The target is a DUF2185 domain-containing protein from a Chloroflexota bacterium, possibly just one domain of it.

Target sequence: MGSKQQRWPFPVGPDARAATTKRIVHEGHPILAVVHDIDGDWEFIDNGPLELDDLMLVHLAHIVEHYPEVIEFADLPPGWEARRVDATSDWRRSPLTVEPN

Starting nanobody, numbered sequentially along the chain: QVQLQESGGGLVQPGGSLRLSCAASGFSVSTWSMGWFRQAPGKEREFVAASVPSRGIINYADSVKGRFTISTDNAKNTVYLQMNSLNSGDTAVYYCAASPSGSIFYYLPEAYSYWGQGTQVTVSS

Here is the predicted structure of the unmutated complex.
């Protein structure tokens, strides 16, 4: 009858905000970086400009629905990222640089 | 600890210029995200300009693009906002803000942990 609901893999709810780019959402550019920032926010971006006109806020559920490959990175800790050079390259996980002084 | 102090506000005629300063202590302006916001009476605080060095971002609200410039003097640990071609819509209290995080949400006040007290800019004929 109805489909079995998959367990939600991210540490924040499906309605949580996620930052992305218009290039990804509207022009089909690949996601090249997944970022879980130190404040607990999520980004799904390419390697293009990040000016105000480039950015979109969406629900995290929108990203998961249209880009299910990002589920692999739901376990990124805050302050970490996963990046790849292009859509055919392997991902590399690393901490973000945090510079308190 | 972390402190921000704005200066340089004042009264200016339309078409005039001002340079605001934000003297910072407790961190380096060369590595932290720095933002300028403004608030007119009865309005919410609005984004003006930001520098996010970790992302290579310098960006402006549409209403100020081409007229305002954010810059830094690392030796003085100070951030500036050069404001040219001022008009009455620029009248507001201007706030300097700082965050250790390179958040992509640099245009939102919630991205910033530290704030100055504000400096008044008044553009009147």
């Amino acid at each position: 009858m109805g489909s079995k609901q998959q367990r939600w893999p991210f540490p924040v709810g499906p309605d949580a905000r996620a930052a992305t780019t218009k290039r990804i959402v509207h022009e089909g550019h690949p996601i090249l970086a997944v970022v879980h920032d130190i404040d607990g926010d999520w980004e799904f971006i390419d390697n293009g400009p990040l000016e105000l006109d480039d950015l979109m806020l969406v629900h995290l559920a929108h990203i998961v629905e249209h880009y299910p490959e990002v589920i692999e990175f739901a376990d990124l800790p805050p302050g970490w990222e996963a990046r790849r050079v292009d859509a055919t390259s392997d991902w590399r996980r690393s901490p973000l640089t945090v510079e308190p002084n | 600890q972390v402190q921000l102090q704005e200066s340089g506000g004042g009264l200016v005629q339309p078409g005039g210029s001002l340079r605001l300063s934000c003297a910072a202590s407790g961190f380096s302006v060369s590595t932290w995200s720095m933002g300028w916001f403004r608030q007119a009476p009865g309005k919410e605080r609005e984004f003006v300009a930001a520098s996010v060095p970790s992302r290579g971002i310098i960006n402006y609200a549409d209403s100020v693009k081409g007229r305002f410039t954010i810059s830094t003097d690392n030796a003085k640990n100070t951030v500036y906002l050069q404001m040219n071609s001022l008009n009455s819509g620029d009248t507001a209290v201007y706030y300097c803000a700082a965050s250790p995080s390179g958040s992509i949400f640099y245009y939102l006040p919630e991205a910033y942990s530290y704030w100055g007290q504000g400096t008044q800019v008044t553009v009147s004929s």

All structures and binding effects here are computed, not measured.

The first mutant, Ser103→Pro in the nanobody's CDR3, underperforms the starting design in silico. Proline restricts the backbone and removes an amide hydrogen, but neither design docks convincingly, so contacts cannot explain the loss. The starting design remains the baseline, the best design so far.

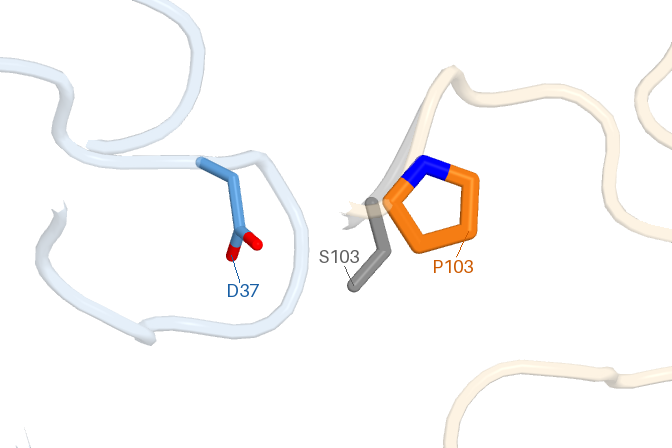
Ser103→Pro is shown with target Asp37, with the old side chain in gray, the new one in orange and target residues in blue. In every panel, a dashed line is a polar contact in that particular model; the text goes by what most predictions agree on, which may be fewer bonds.

Combining Ser101→Leu, Tyr106→Glu and Tyr107→Thr in CDR3 also underperforms. The loop gives up two aromatic rings and gains an aliphatic side chain and a negative charge, with no dependable binding mode before or after.

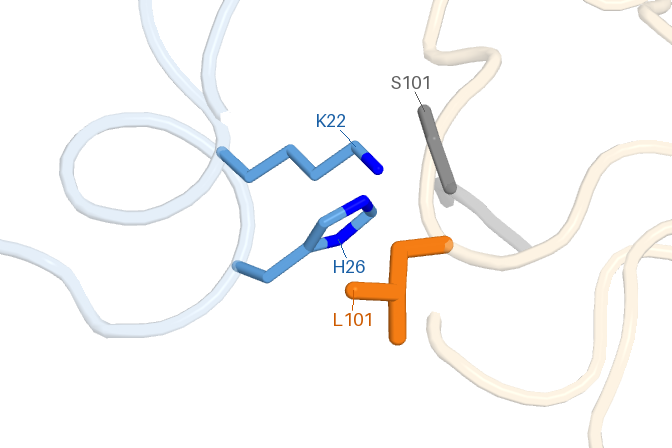
Ser101→Leu is shown with target Lys22 and His26, the old binder overlaid on the new pose.

Ile57→Met and Asn59→Arg in CDR2, together with Ile104→Glu in CDR3, underperform the baseline. Two branched hydrophobic residues become a flexible one and an acid, and a neutral amide becomes a cation. The placement stays uncertain, leaving the cause open.

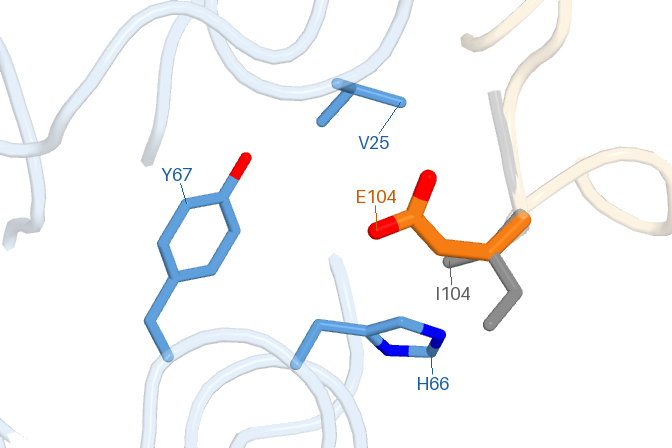
Ile104→Glu is shown with target Val25, His66 and Tyr67, the old binder overlaid on the new pose.

With Gly26→Lys in CDR1, Arg55→Lys in CDR2 and Tyr107→Ser in CDR3, the nanobody underperforms in silico. Position 55 keeps its charge but loses the guanidinium group, and 107 loses its ring. There are still no trustworthy contacts to compare.

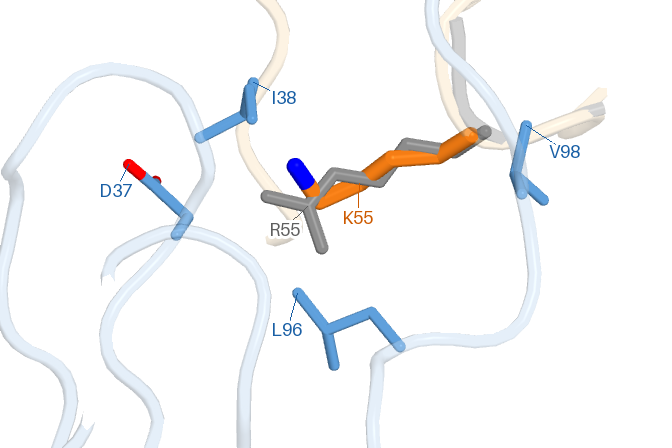
Arg55→Lys is shown with target Asp37, Ile38, Leu96 and Val98, the old binder overlaid on the new pose.

The mutant carrying Trp32→Tyr in CDR1 and Ile104→Leu and Phe105→Gly in CDR3 underperforms too. Glycine is the most drastic change, removing a ring and loosening the backbone, but without a settled complex it cannot be singled out.

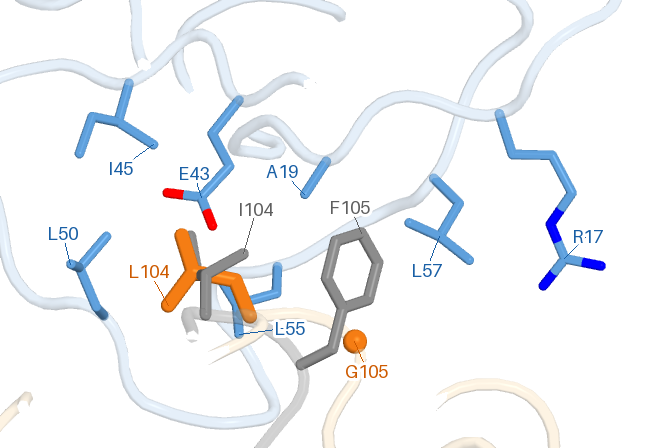
Ile104→Leu and Phe105→Gly are shown with target Arg17, Ala19, Glu43, Ile45, Leu50, Leu55 and Leu57.

Gly26→Arg, Ser103→Leu and Ile104→Leu together underperform the baseline. Extra charge in CDR1 and a greasier CDR3 do not produce a credible docking, so the starting sequence stands.

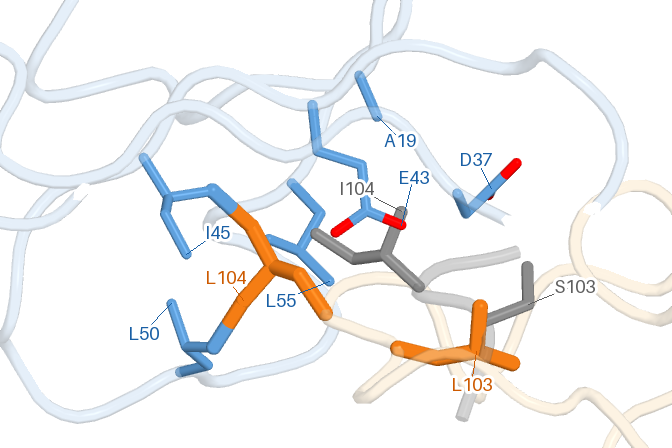
Ile104→Leu and Ser103→Leu are shown with target Ala19, Asp37, Glu43, Ile45, Leu50 and Leu55.

Tyr106→Phe, in CDR3, outperforms the starting design in silico. Removing just a hydroxyl yields a well-defined complex, with Phe106 resting against target Leu55. A plausible reading is that this spot prefers a purely nonpolar ring, since a hydroxyl is costly to bury without a partner.

The neighbors now have readable contacts too. Nanobody Ile104 lies against target Ala19, Glu43 and Leu55, Phe105 against Arg17, Ala19, Asp41 and Leu57, and Tyr107 against Leu52 and Leu55. This mutant becomes the baseline.

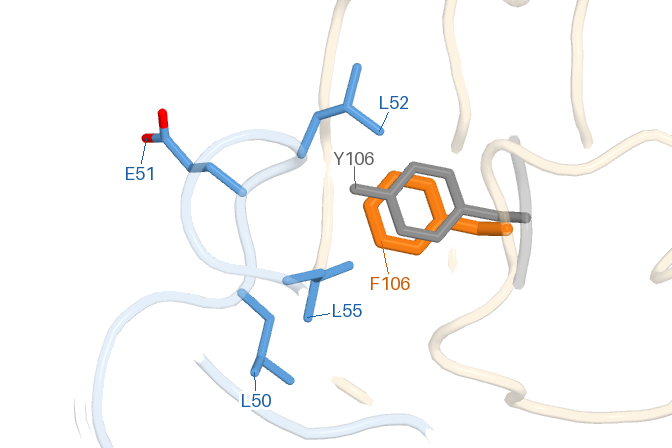
Tyr106→Phe is shown with target Leu50, Glu51, Leu52 and Leu55.

Adding Ile57→His, Ile104→Leu and Phe105→Gly gives a mutant that underperforms the new baseline. Nanobody Ile57 normally leans on target Leu50, a contact that may suit a more polar histidine less well. Ile104 supplies both packing and a backbone hydrogen bond to target Glu43, and glycine cannot fill the space of Phe105. The binding mode becomes uncertain, and any of the three could contribute.

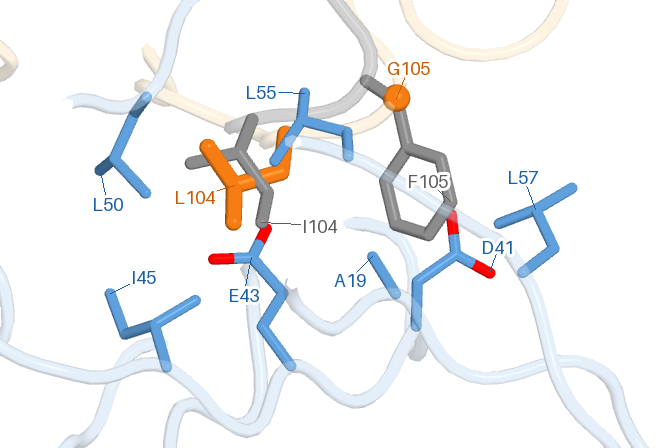
Ile104→Leu and Phe105→Gly are shown with target Ala19, Asp41, Glu43, Ile45, Leu50, Leu55 and Leu57.

Phe105→Gly, Phe106→Tyr and Tyr107→Phe underperform by a wide margin. These substitutions alter three consecutive rings that cover target Leu52, Leu55 and Leu57, and the docking is no longer reliable. Restoring the hydroxyl at 106 undoes the earlier gain and the ring at 105 is gone, so the result says little about Phe107 itself.

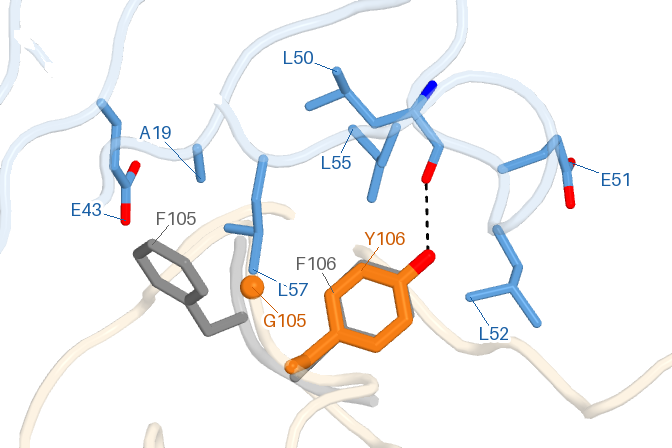
Phe105→Gly and Phe106→Tyr are shown with target Ala19, Glu43, Leu50, Glu51, Leu52, Leu55 and Leu57.

Trp32→Tyr on its own performs about level with the baseline in silico. The CDR1 tryptophan only grazes target Glu99, and the smaller tyrosine makes no lasting contact, so there is apparently little to lose here. Trp32 is kept.

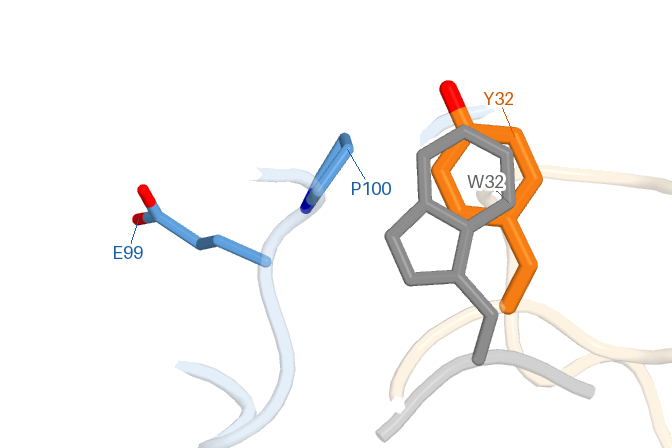
Trp32→Tyr is shown with target Glu99 and Pro100.

The single substitution Arg55→Gln underperforms heavily. In the baseline, this CDR2 arginine forms a salt bridge with target Glu43, although it also sits near the like-charged target Arg83. Glutamine can hydrogen bond but is shorter and neutral, and with it the complex loses definition. The salt bridge seems to be worth much more than any relief from repulsion. The earlier Lys55 mutant cannot tell us whether charge alone suffices, because it carries other changes on a parent with no settled pose.

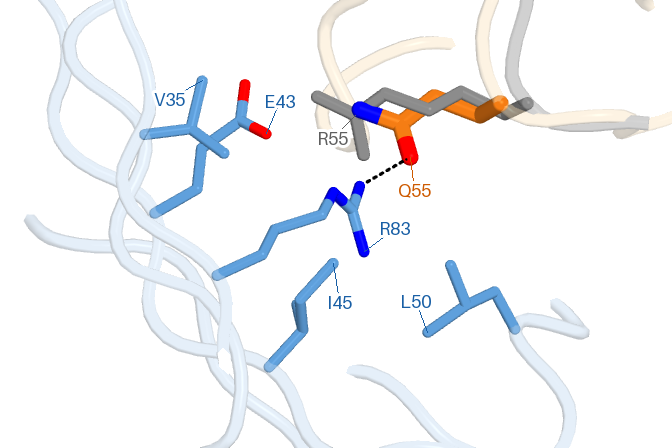
Arg55→Gln is shown with target Val35, Glu43, Ile45, Leu50 and Arg83.

Ile57→Leu, Phe105→Gly and Tyr107→Glu make a mutant that badly underperforms the baseline. The first is a conservative change against target Leu50. The others strip two rings from the interface and put a carboxylate where Tyr107 meets target Leu52 and Leu55. Lost hydrophobic packing could explain why no clear binding mode survives, though the effects are not separable.

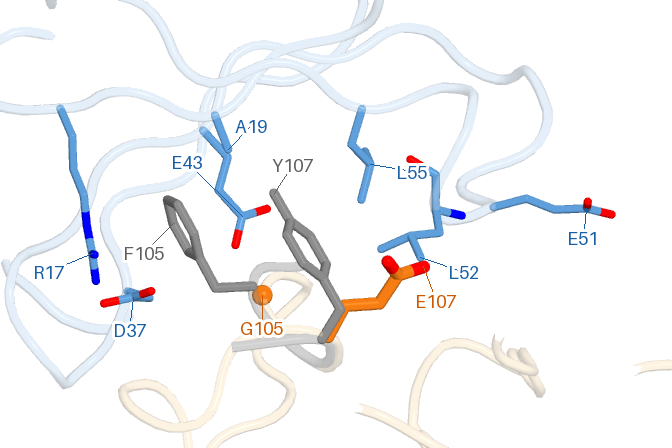
Phe105→Gly and Tyr107→Glu are shown with target Arg17, Ala19, Asp37, Glu43, Glu51, Leu52 and Leu55, the mutant overlaid on the baseline's pose.

With Arg55→Leu, Phe105→Pro and Leu108→Phe, the nanobody underperforms sharply in silico. Leucine cannot make the salt bridge to target Glu43, and proline replaces a well-packed ring with a backbone constraint. CDR3 Leu108 only brushes target Arg17 and Leu57, and the mutant's placement is too doubtful to show what phenylalanine does there.

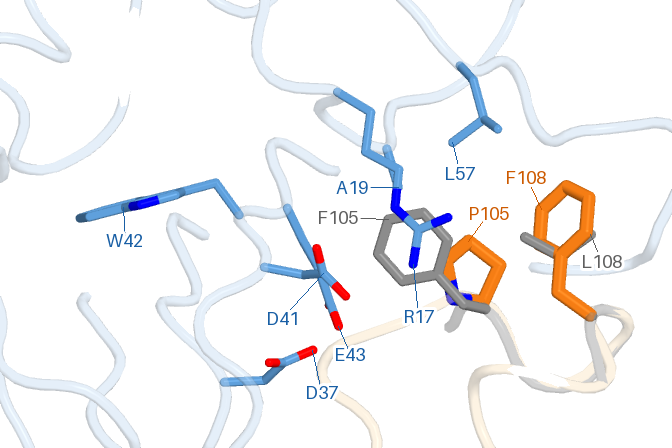
Phe105→Pro and Leu108→Phe are shown with target Arg17, Ala19, Asp37, Asp41, Trp42, Glu43 and Leu57, the mutant overlaid on the baseline's pose.

Gly26→Asn, Phe105→Arg and Leu108→Ile outperform the baseline by a wide margin. Arg105 keeps the phenylalanine's packing against target Asp41 and Leu57, gives up Ala19, and hydrogen bonds to the backbone of target Arg17. Arginine's long stem and polar tip may suit this partly hydrophobic, partly acidic patch.

Ile108 sits more firmly on target Leu57 than leucine does, while position 26 stays clear of the target. Elsewhere in CDR3, Pro100 and Ser101 pick up contacts with target Ile38. The gain belongs to the set, and all three substitutions enter the baseline.

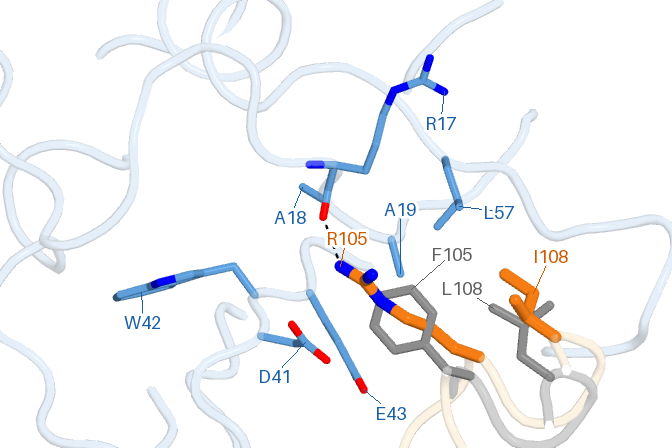
Phe105→Arg and Leu108→Ile are shown with target Arg17, Ala18, Ala19, Asp41, Trp42, Glu43 and Leu57.

Arg55→Val, Ser103→Pro and Arg105→Gly greatly underperform that design. Ser103 makes only glancing contact with target Asp37 and Glu43, but the two arginines supply the Glu43 salt bridge and the hydrogen bond to the Arg17 backbone. Valine and glycine can replace neither, which probably helps explain why the docking becomes uncertain.

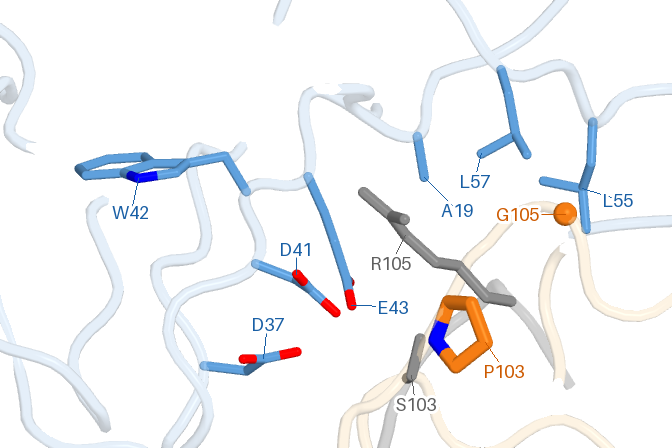
Arg105→Gly and Ser103→Pro are shown with target Ala19, Asp37, Asp41, Trp42, Glu43, Leu55 and Leu57.

The combination of Asn26→Gly, Pro100→Lys and Ile108→Leu outperforms the baseline in silico. Lys100 lies against target Ile38, as the proline does. The other two substitutions restore starting residues, with Gly26 skimming target Asn101 and Leu108 easing away from target Leu57.

These contacts do not explain the gain, although a freer backbone or added positive charge facing an acidic target might help. The result does suggest that Asn26 and Ile108 are dispensable, which points indirectly to Arg105 as the useful part of the earlier set. This mutant is the new baseline.

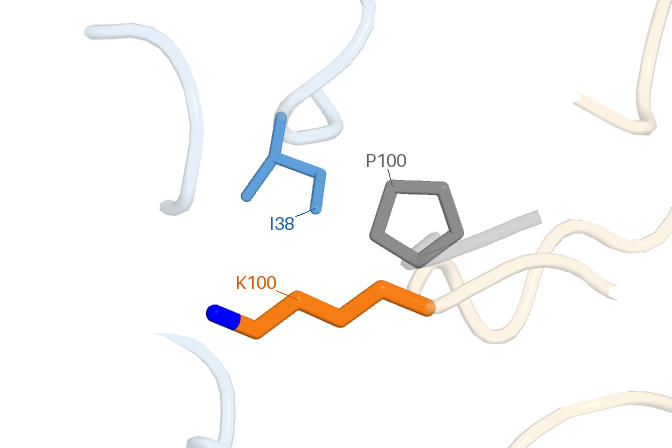
Pro100→Lys is shown with target Ile38.

Phe27→Trp, Lys100→Arg and Tyr107→Leu underperform severely. In the baseline, CDR1 Phe27 just reaches target Asn101, Lys100 rests on target Ile38, and Tyr107 covers target Leu52 and Leu55. The mutant has no dependable pose. Leucine may be a poor stand-in for the broad ring at 107, but the bulkier residues at 27 and 100 could also be responsible.

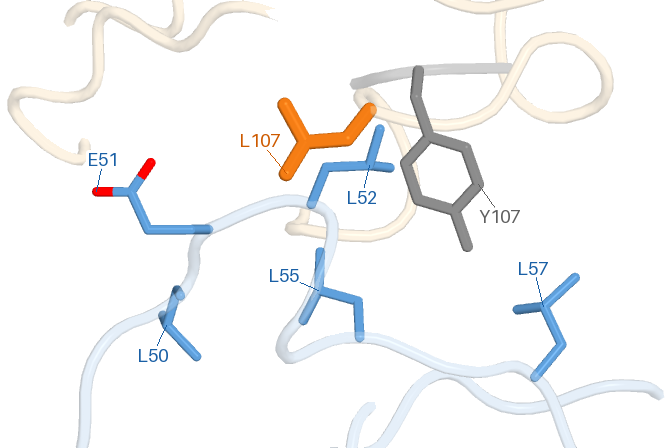
Tyr107→Leu is shown with target Leu50, Glu51, Leu52, Leu55 and Leu57.

A mutant with Ser28→Thr, Ser101→Arg and Ile104→Leu underperforms in silico. CDR1 Thr28 grazes target Asn101 just as serine does, and Arg101 keeps the contact with target Ile38 while adding a salt bridge to Asp39. Leu104, however, trades target Ala19 and Leu55 for Leu50, and loses its backbone hydrogen bond to Glu43 while still touching that residue. Isoleucine's branching may be what seats this part of the loop. The new salt bridge is not enough to carry the mutant, and the baseline stays.

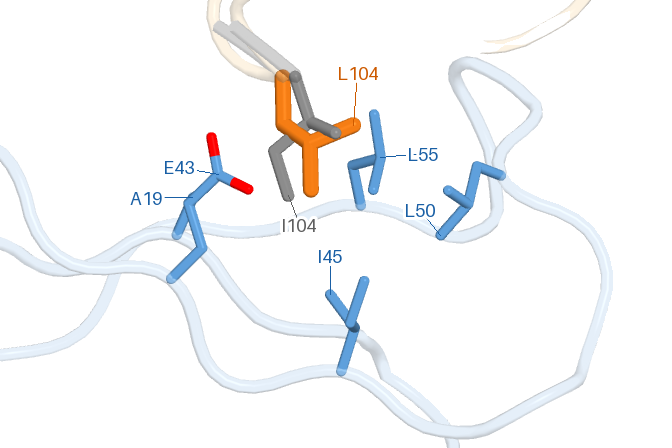
Ile104→Leu is shown with target Ala19, Glu43, Ile45, Leu50 and Leu55.

The best design overall therefore carries Pro100→Lys, Phe105→Arg and Tyr106→Phe. It far outperforms the starting nanobody in silico and has a confidently modelled interface.

Final sequence: QVQLQESGGGLVQPGGSLRLSCAASGFSVSTWSMGWFRQAPGKEREFVAASVPSRGIINYADSVKGRFTISTDNAKNTVYLQMNSLNSGDTAVYYCAASKSGSIRFYLPEAYSYWGQGTQVTVSS

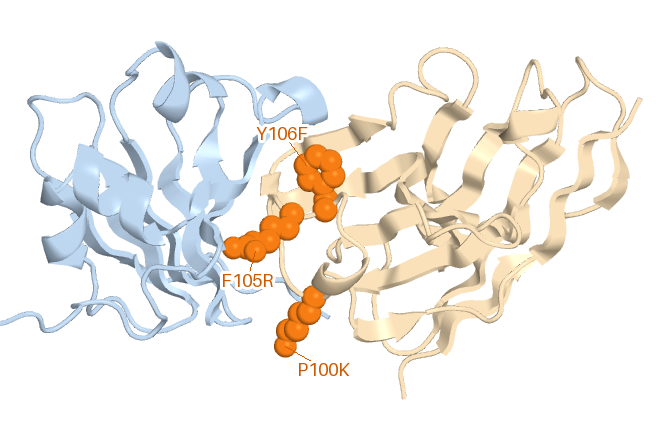
The whole final complex is shown with the target in pale blue, the nanobody in pale orange and the side chains that differ from the start as orange spheres.

For this target, the predictions favor hydrophobic cover over its Leu50, Leu52 and Leu55. On the nanobody, that means a ring without a hydroxyl at 106, Tyr107 beside it, and Ile104 packing against target Ala19 and Leu55. Nanobody Ile57 covers target Leu50, while framework Phe47 and CDR2 Asn59 meet target Leu52, with Asn59 also hydrogen bonding to that residue's backbone and to target Glu51.

Around this patch, the predictions favor long, basic side chains. Nanobody Arg55 pairs with target Glu43, which also hydrogen bonds to the Ile104 backbone. Arg105 reaches the target's Arg17 backbone while lying against its Ala19 and Asp41, and Lys100 joins Ser101 on target Ile38. CDR1 is more peripheral, with Thr31 on target Glu99 and either tryptophan or tyrosine tolerated at 32. Framework Asp62 sits near the like-charged target Asp53, a possible liability that remains untested.

The clearest things to avoid are a neutral residue at nanobody position 55 and tyrosine at 106. Glycine or proline at 105, leucine at 104, proline at 103 and replacements for Tyr107 also look unfavorable, though that evidence comes from combined substitutions or designs without a settled pose.